Researcher: The target is an ASCH domain-containing protein from Bacillota: MKCLTIMEPYATLIALGNKRIETRSWKTSFRGRIAIHASKNINKASKEDCLIAEYLTILQPDYIQLAKDKKTVYNFDFGKVVAYADLVDCVQMKVLTDEHAVLSNGLKVEGDELLFGNFEPGRYAWILENVEKVEAAGEVVKGRLGLWNLEV

The starting design is a 66-residue minibinder: RKLSRKGAKEYVKDFVKKYKGNKSLFNQLDIDDPDEVEDDFDDMDNLVPALKEALDLYGDIDDDDQ

Computed backbone of the complex, before any changes:
């Protein structure tokens, strides 16, 4: 099965159905079912995104715990497959304003979806549908570059 | 510029050699086998952007938090 490695919190946002568009600097012609794999680590920029109000509303308390001393706990399924989804389209981003993005297929992206990705023109939107969340997380798997083959 | 499959394998070999000391990157990604790159990309022109994006994401992991 084809697999895409995505940094948290974005992999979990896909699994929960809140993020429907993955954003990348590169494209694919592949269409079909893919596994969504959460990367093993989280970078500083992604930790900062977790603390934005729209993220916290979705991710607390199951994935984010704020402590009384402000030390945040990031409790994601690191290194595990978290969802399956249909990759139905891969289109270029054309316009970005403060309120929306416009894709090459005419789709207008706005609201929280705009906050959950990087919609800078020239990047690519990977359109996902029919997301199935993995309820019993499996073993840790090392990610690979690109759209890689996960052995079942 | 357009990469051949052979050129892509050489690019990955040079990339691994250049960044082999970046433990956060290689702890995240299994990219030390250039033969598997062909299975992960349908167009080798996507390889360089994907590698640069991986460096941006995984080359700056905050390891002093915790």
């Amino acid at each position: 099965m084809k697999c895409l490695t995505i940094m948290e919190p974005y992999a979990t946002l896909i699994a929960l159905g809140n993020k429907r568009i993955e954003t990348r600097s590169w494209k694919t012609s592949f269409r079909g079912r893919i596994a969504i794999h959460a990367s093993k680590n989280i970078n500083k920029a992604s930790k900062e995104d977790c603390l934005i109000a729209e993220y916290l509303t979705i991710l607390q308390p199951d994935y984010i715990q704020l402590a009384k001393d402000k030390k945040t706990v990031y409790n994601f399924d690191f290194g595990k497959v978290v969802a399956y989804a249909d990759l139905v389209d891969c289109v270029q981003m054309k316009v970005l304003t403060d309120e929306h993005a416009v894709l090459s297929n005419g789709l207008k992206v706005e609201g929280d979806e705009l906050l959950f990705g990087n919609f800078e023109p020239g990047r690519y939107a990977w359109i996902l549908e029919n997301v199935e969340k993995v309820e019993a997380a499996g073993e840790v798997v090392k990610g690979r570059l690109g759209l890689w083959n996960l052995e079942v | 510029r357009k990469l051949s499959r052979k050129g892509a394998k050489e690019y990955v070999k040079d990339f691994v050699k250049k960044y082999k000391g970046n433990k956060s990157l290689f702890n995240q990604l299994d990219i030390d086998d250039p033969d598997e790159v062909e299975d992960d990309f349908d167009d080798m022109d996507n390889l360089v952007p994907a590698l640069k994006e991986a460096l941006d994401l995984y080359g700056d992991i905050d390891d002093d938090d915790q």

How does it sit?

Modeller: Binder Phe41, Ala50 and Leu51 gather around target Leu145, and the first two also touch target Trp26. Binder residues 26 to 40 meet the target's 142 to 148 stretch, while the fourth helix crosses target residues 24 to 27. Several binder acids pair with target lysines and arginines. Every structure and effect I describe is computed by structure prediction, not measured.

Researcher: Categorise the mutant with tyrosine in place of Asp30, Phe41 and Asp65, and asparagine in place of Asp39.

Modeller: Strongly affinity-reducing, by prediction. No reliable pose emerges. Tyr41 adds a hydroxyl where phenylalanine lay against target Trp26 and Leu145, and Tyr65 cannot form salt bridges with target Lys47 and Lys71. Either could contribute.

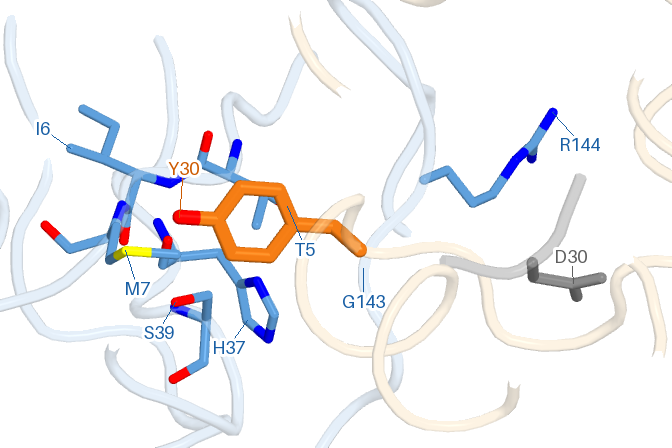
Tyrosine in place of Asp30, overlaid on the earlier pose near target Gly143 and Arg144, with the old side chain gray, the new orange and target residues blue. Throughout, dashed lines are the polar contacts of just the one model drawn; the text follows the consensus of the predictions, so the two can differ.

Researcher: With valine in place of Ile31, asparagine in place of Ala50 and leucine in place of Ile61, is the binder a weaker or stronger partner?

Modeller: Much weaker, the prediction suggests, and its placement is uncertain. Ile31 only grazed target Leu145, but Ala50 rested on it and on target Trp26, where a polar amide may fit poorly.

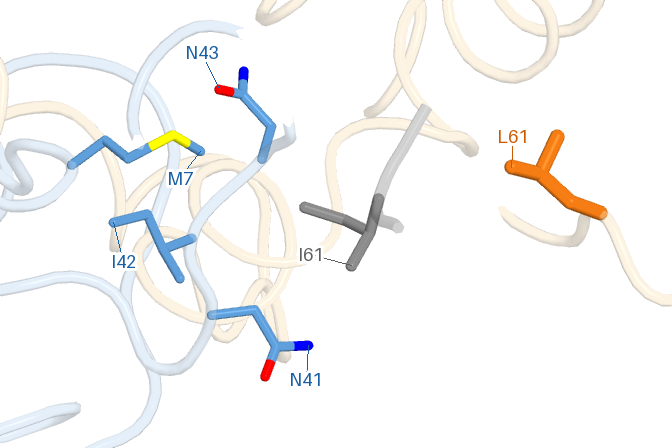
Leucine in place of Ile61, overlaid near target Asn41 and Asn43.

Researcher: Should I prioritize glutamine in place of Asn27, valine in place of Ala50 and alanine in place of Asp65?

Modeller: No, predicted binding falls. Gln27 loses a backbone hydrogen bond to target Lys40, and Ala65 gives up the salt bridges. Val50 reaches target Gly146, while binder Phe41 loses touch with that glycine and target Trp26, so valine may be crowding its neighbour.

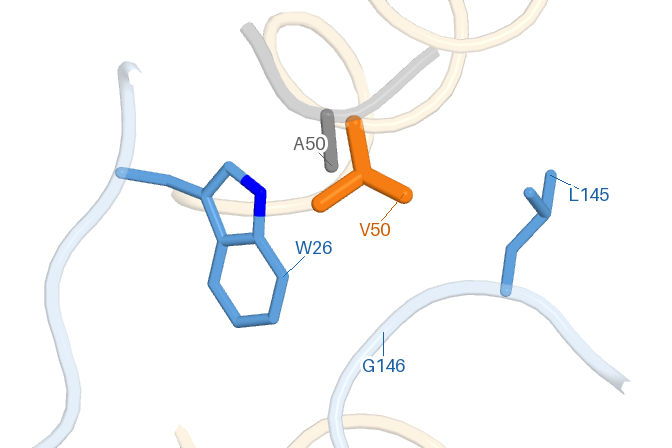
Valine in place of Ala50, with target Trp26, Leu145 and Gly146.

Researcher: How does isoleucine in place of Phe41, serine in place of Asn46 and proline in place of Asp65 compare with the best design so far?

Modeller: It falls far short in predicted affinity, with no dependable pose. Isoleucine lacks the flat ring that met target Trp26, and serine may be too short for Asn46's hydrogen bond to the target Lys27 backbone.

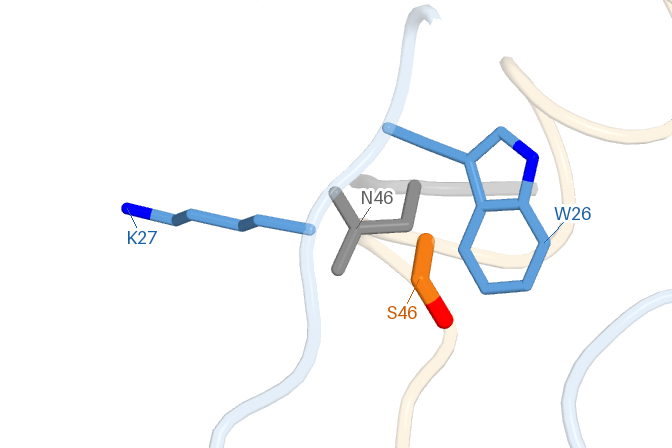
Serine in place of Asn46, overlaid near target Trp26 and Lys27.

Researcher: How does recognition change with glutamate in place of Phe26 and Asp30, tyrosine in place of Glu53 and leucine in place of Asp56?

Modeller: It is predicted to worsen sharply, leaving no clear pose. Asp56 had no stable contact, whereas Glu53 hydrogen-bonded to target Ser25 and Trp26 and paired with target Arg123. A bulky, neutral ring is unlikely to reproduce that network.

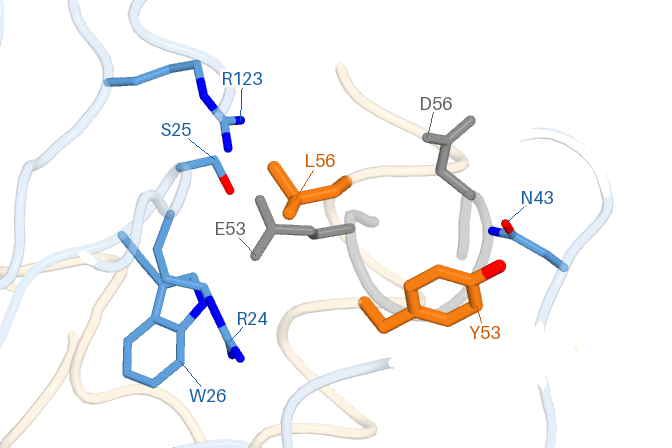
Tyrosine in place of Glu53 and leucine in place of Asp56, overlaid near target Ser25, Trp26 and Arg123.

Researcher: Categorise asparagine in place of Asp39, glutamate in place of Asp42, alanine in place of Glu53 and valine in place of Leu57.

Modeller: Predicted to be heavily affinity-reducing, without a credible pose. Alanine removes the same Glu53 carboxylate, and the longer Glu42 may overshoot target Ser29, to which aspartate hydrogen-bonded.

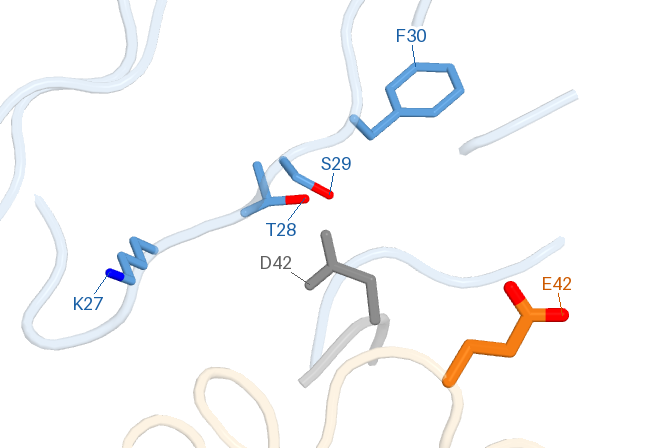
Glutamate in place of Asp42, overlaid near target Thr28 and Ser29.

Researcher: Weaker or stronger with glutamate in place of Asp30 and aspartate in place of Asn46?

Modeller: Far weaker, as modelled, with the placement unresolved. Both are mild substitutions beside positive residues, target Lys142 and Lys27 respectively, so the old contacts don't explain it.

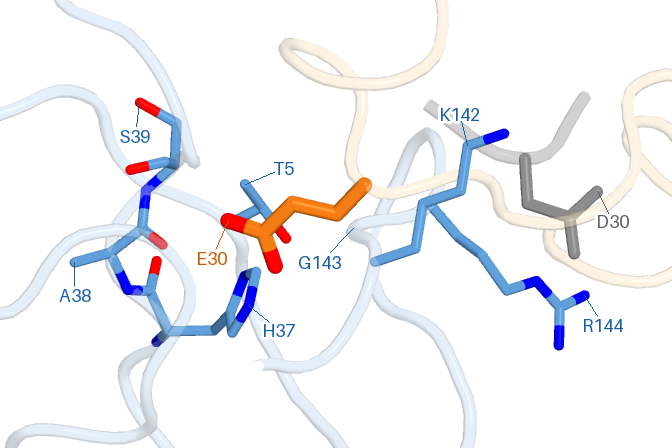
Glutamate in place of Asp30, overlaid near target Lys142, Gly143 and Arg144.

Researcher: Should I prioritize aspartate in place of Asn46 with leucine in place of Ile61?

Modeller: No, expected binding drops steeply, and no pose is trustworthy. Ile61 lay against target Asn41 and Asn43, and leucine merely moves a branch. Again the contacts offer no clear cause.

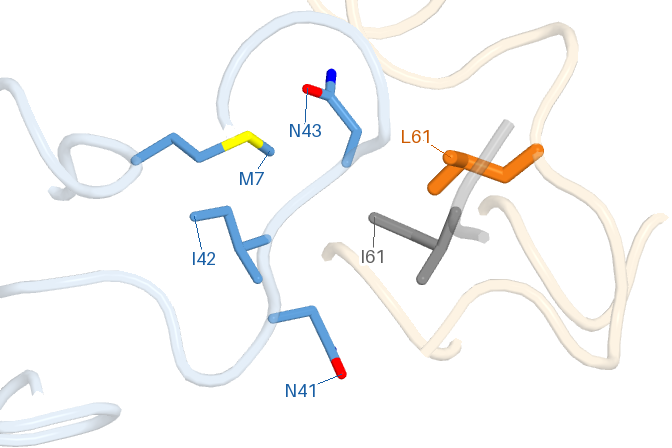
Leucine in place of Ile61, with target Met7, Asn41 and Asn43.

Researcher: How does glutamate in place of Asp30, asparagine in place of Asp40, aspartate in place of Asn46 and alanine in place of Pro49 compare?

Modeller: It outperforms the starting design in the prediction and becomes the best design so far. Asn40 gives up a salt bridge with target Arg144 but hydrogen-bonds to the target Leu145 backbone, plausibly because an amide can donate to a carbonyl and a carboxylate cannot. Glu30 pairs with target Lys142, Asp46 pairs with target Lys27, and Ala49 rests on target Ser25. Glu30 and Asp46 fare badly as a pair, so Asn40, Ala49 or both make the difference.

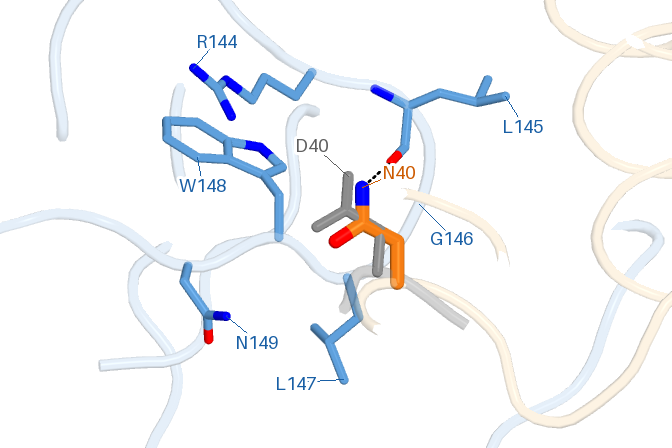
Asparagine in place of Asp40, with target Arg144 to Asn149.

Researcher: On that new design, how does recognition change with leucine in place of Asp46, glutamine in place of Tyr58 and isoleucine in place of Gln66?

Modeller: Modelled recognition deteriorates badly, and no firm pose remains. Leucine can offer target Lys27 neither charge nor a side-chain hydrogen bond, and glutamine removes the ring that covered target Met7 and Ser39.

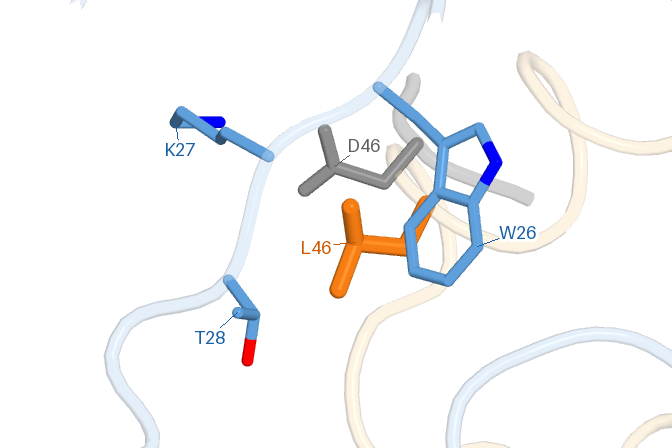
Leucine in place of Asp46, overlaid near target Trp26 and Lys27.

Researcher: Categorise isoleucine in place of Gln28, aspartate in place of Glu30 and histidine in place of Phe41.

Modeller: Markedly affinity-reducing, as computed. The binder shifts. His41 leaves target Trp26 for Arg144 and Trp148, Ile28 loses hydrogen bonds to target Lys40 and Asn41, and Asp30 moves toward those two. Binder Asn40 also loses its backbone bonds, suggesting that a more polar ring at 41 may hold this region poorly.

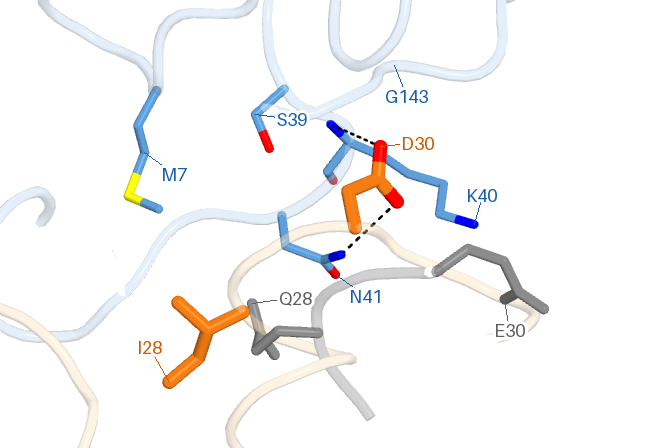
Aspartate in place of Glu30 and isoleucine in place of Gln28 near target Lys40 and Asn41, with the old binder laid onto the new pose.

Researcher: Weaker or stronger with histidine in place of Gln28 and tyrosine in place of Phe41?

Modeller: Predicted to be much weaker, with no settled pose. Histidine may not reach the target backbone as glutamine did, and tyrosine's hydroxyl may lack room or a partner near target Leu145.

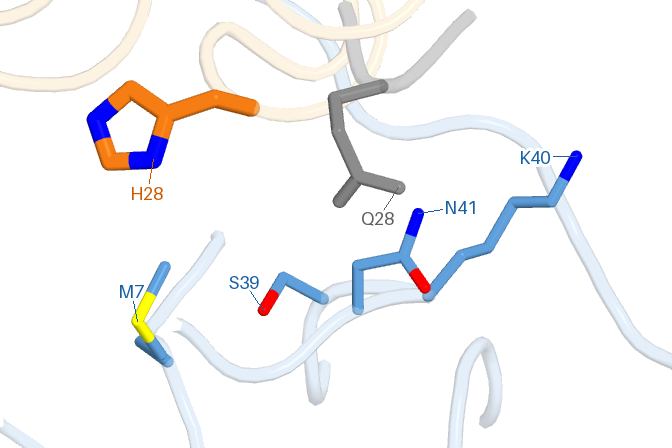
Histidine in place of Gln28, overlaid near target Lys40 and Asn41.

Researcher: Should I prioritize valine in place of Glu38 with leucine in place of Ile61?

Modeller: Yes, predicted binding rises, making this the best design so far. Position 38 has no lasting contact either way, and Leu61 keeps target Asn41 while letting go of Asn43. Binder Asp62 gains a salt bridge with target Lys47, and binder Glu36 settles against target Arg144. The benefit may be indirect, since Leu61 also appears in two poorly rated mutants.

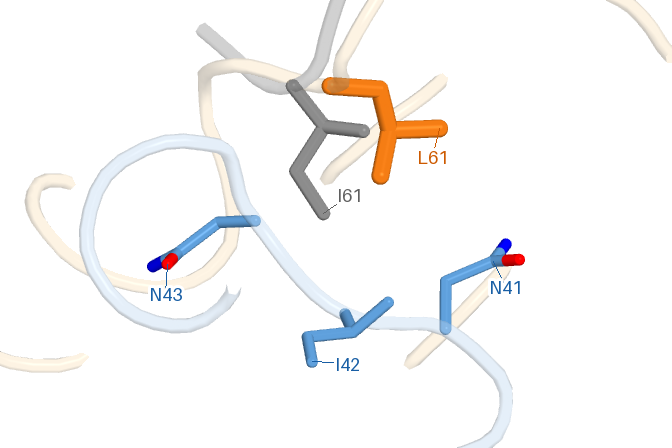
Leucine in place of Ile61, with target Asn41, Ile42 and Asn43.

Researcher: Building on that, how does alanine in place of Leu29 and Phe41, aspartate in place of Glu30 and lysine in place of Glu36 compare?

Modeller: Its computed affinity falls well short. Ala41 loses the ring's contacts, Ala29 no longer lies against target Gly143 and Arg144, and Lys36 puts positive charge beside that arginine. Asp30 pairs with target Lys142 and Arg144, apparently too little to compensate.

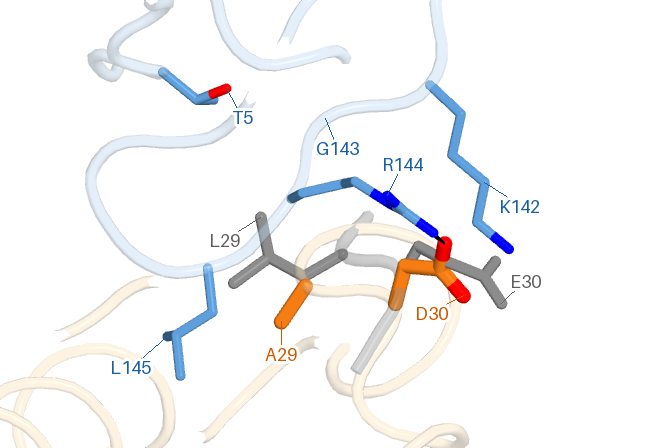
Aspartate in place of Glu30 and alanine in place of Leu29, with target Lys142 to Leu145.

Researcher: How does recognition change with phenylalanine in place of Gln28 and methionine in place of Phe41?

Modeller: It worsens greatly in the prediction, which finds no convincing pose. Phe28 cannot make glutamine's hydrogen bond to the target Asn41 backbone. Methionine keeps position 41 hydrophobic, so ring shape may matter too.

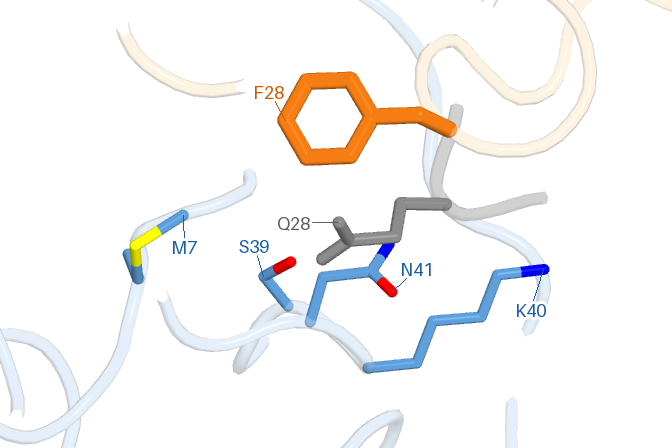
Phenylalanine in place of Gln28, with target Ser39, Lys40 and Asn41.

Researcher: Categorise serine in place of Gln28, alanine in place of Glu36 and proline in place of Ala49.

Modeller: Affinity-enhancing, by prediction, so it becomes the best design so far. Ser28 hydrogen-bonds to target Asn41, binder Tyr58 gains a hydrogen bond to target Ser39, and Pro49 keeps alanine's contacts. The salt bridges from binder 36 to target Arg144 and binder Glu30 to target Lys142 both disappear, so they seem dispensable. Proline's return also hints that Asn40 mattered more than Ala49 earlier.

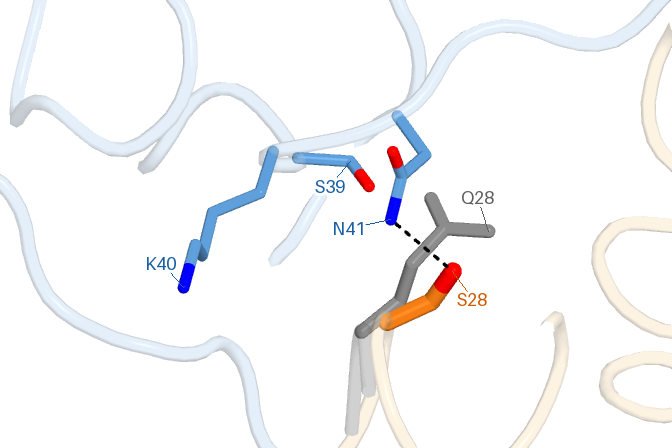
Serine in place of Gln28, with target Ser39, Lys40 and Asn41.

Researcher: From there, weaker or stronger with lysine in place of Phe41 and glutamate in place of Ala50?

Modeller: Far weaker, the model indicates, and it cannot place the binder reliably. Both substitutions bring charge against target Trp26 and Leu145, where shedding water would probably be costly.

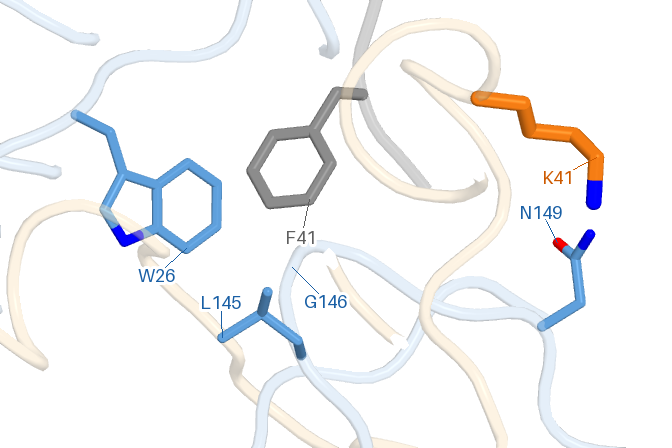
Lysine in place of Phe41, overlaid near target Trp26, Leu145 and Gly146.

Researcher: Should I prioritize glutamine in place of Ser28, glycine in place of Glu30, asparagine in place of Asp46 and isoleucine in place of Leu61?

Modeller: No, predicted binding falls a long way. Gly30 loses a backbone bond to target Gly143 and a salt bridge to target Arg144, perhaps loosening the loop. Target Lys27 loses its salt bridges with binder positions 43 and 46. Gln28 turns toward target Ser39 and Lys40, while Ile61 keeps leucine's contacts.

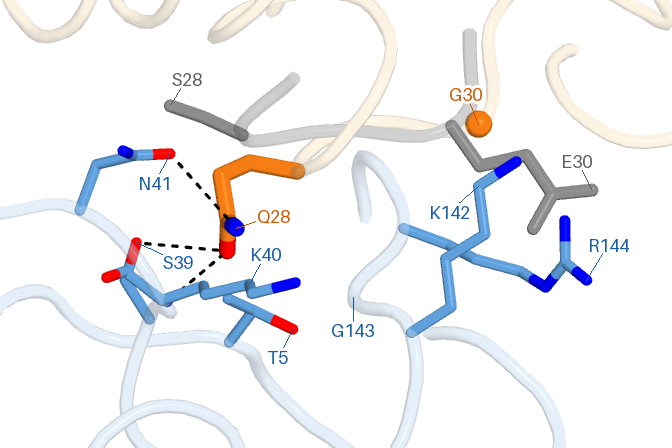
Glutamine in place of Ser28 and glycine in place of Glu30, with target Asn41, Gly143 and Arg144.

Researcher: How does methionine in place of Phe41 with histidine in place of Asp42 compare?

Modeller: It falls far below the best design so far in predicted affinity. Neither new residue holds a contact, so both the ring's packing and the hydrogen bonds to target Ser29 are gone.

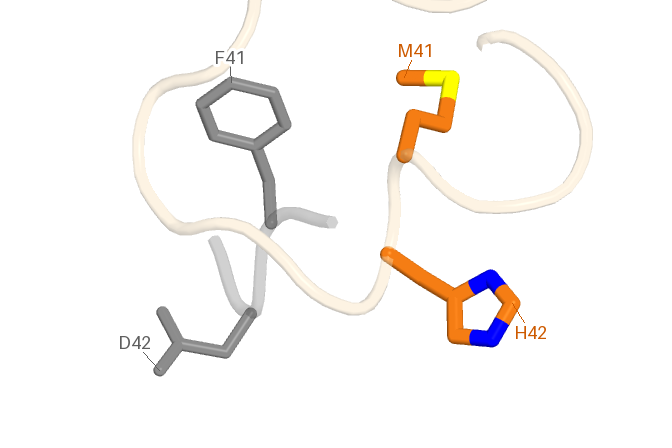
Histidine in place of Asp42 and methionine in place of Phe41, with the old binder laid onto the new pose and no target residue close enough to draw.

Researcher: Which design is best overall?

Modeller: The one carrying Ser28, Glu30, Ala36, Val38, Asn40, Asp46 and Leu61: RKLSRKGAKEYVKDFVKKYKGNKSLFNSLEIDDPDAVVDNFDDMDDLVPALKEALDLYGDLDDDDQ

It is predicted to bind far better than the start, with a confidently modelled interface.

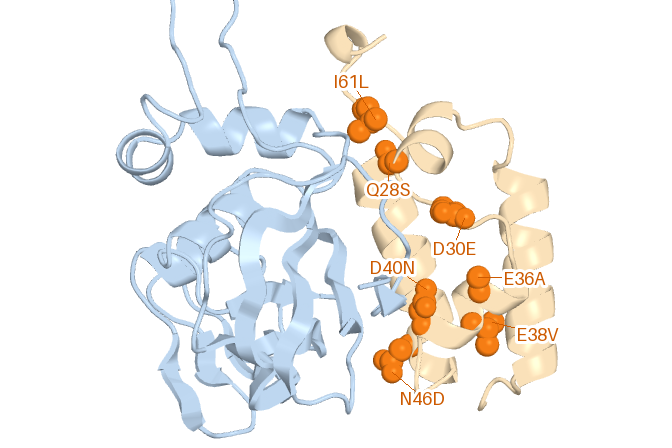
The final complex, with the target pale blue, the binder pale orange and side chains that differ from the start as orange spheres.

Researcher: What does this target want from a binder?

Modeller: The predictions favor a hydrophobic centre against target Trp26 and Leu145, made of binder Phe41, a small Ala50 and Leu51. Every mutant replacing either of the first two fares worse, though always alongside other substitutions.

Around it they favor hydrogen bonds from binder Asn40 to the target Leu145 and Leu147 backbone, Asp42 to target Ser29, Glu53 to target Ser25 and Trp26, Tyr58 to target Ser39, and a small polar Ser28 to target Asn41. Binder acids suit the positive rim: Glu30 at target Arg144, Asp46 at target Lys27, Glu53 at target Arg123, and the acidic tail at target Lys47 and Lys71.

They argue against polar or charged groups in the centre, rings at binder position 28, and positive charge beside target Arg144. Extra salt bridges alone are no guarantee, since Glu30 and Asp46 are favored only in combination with other substitutions.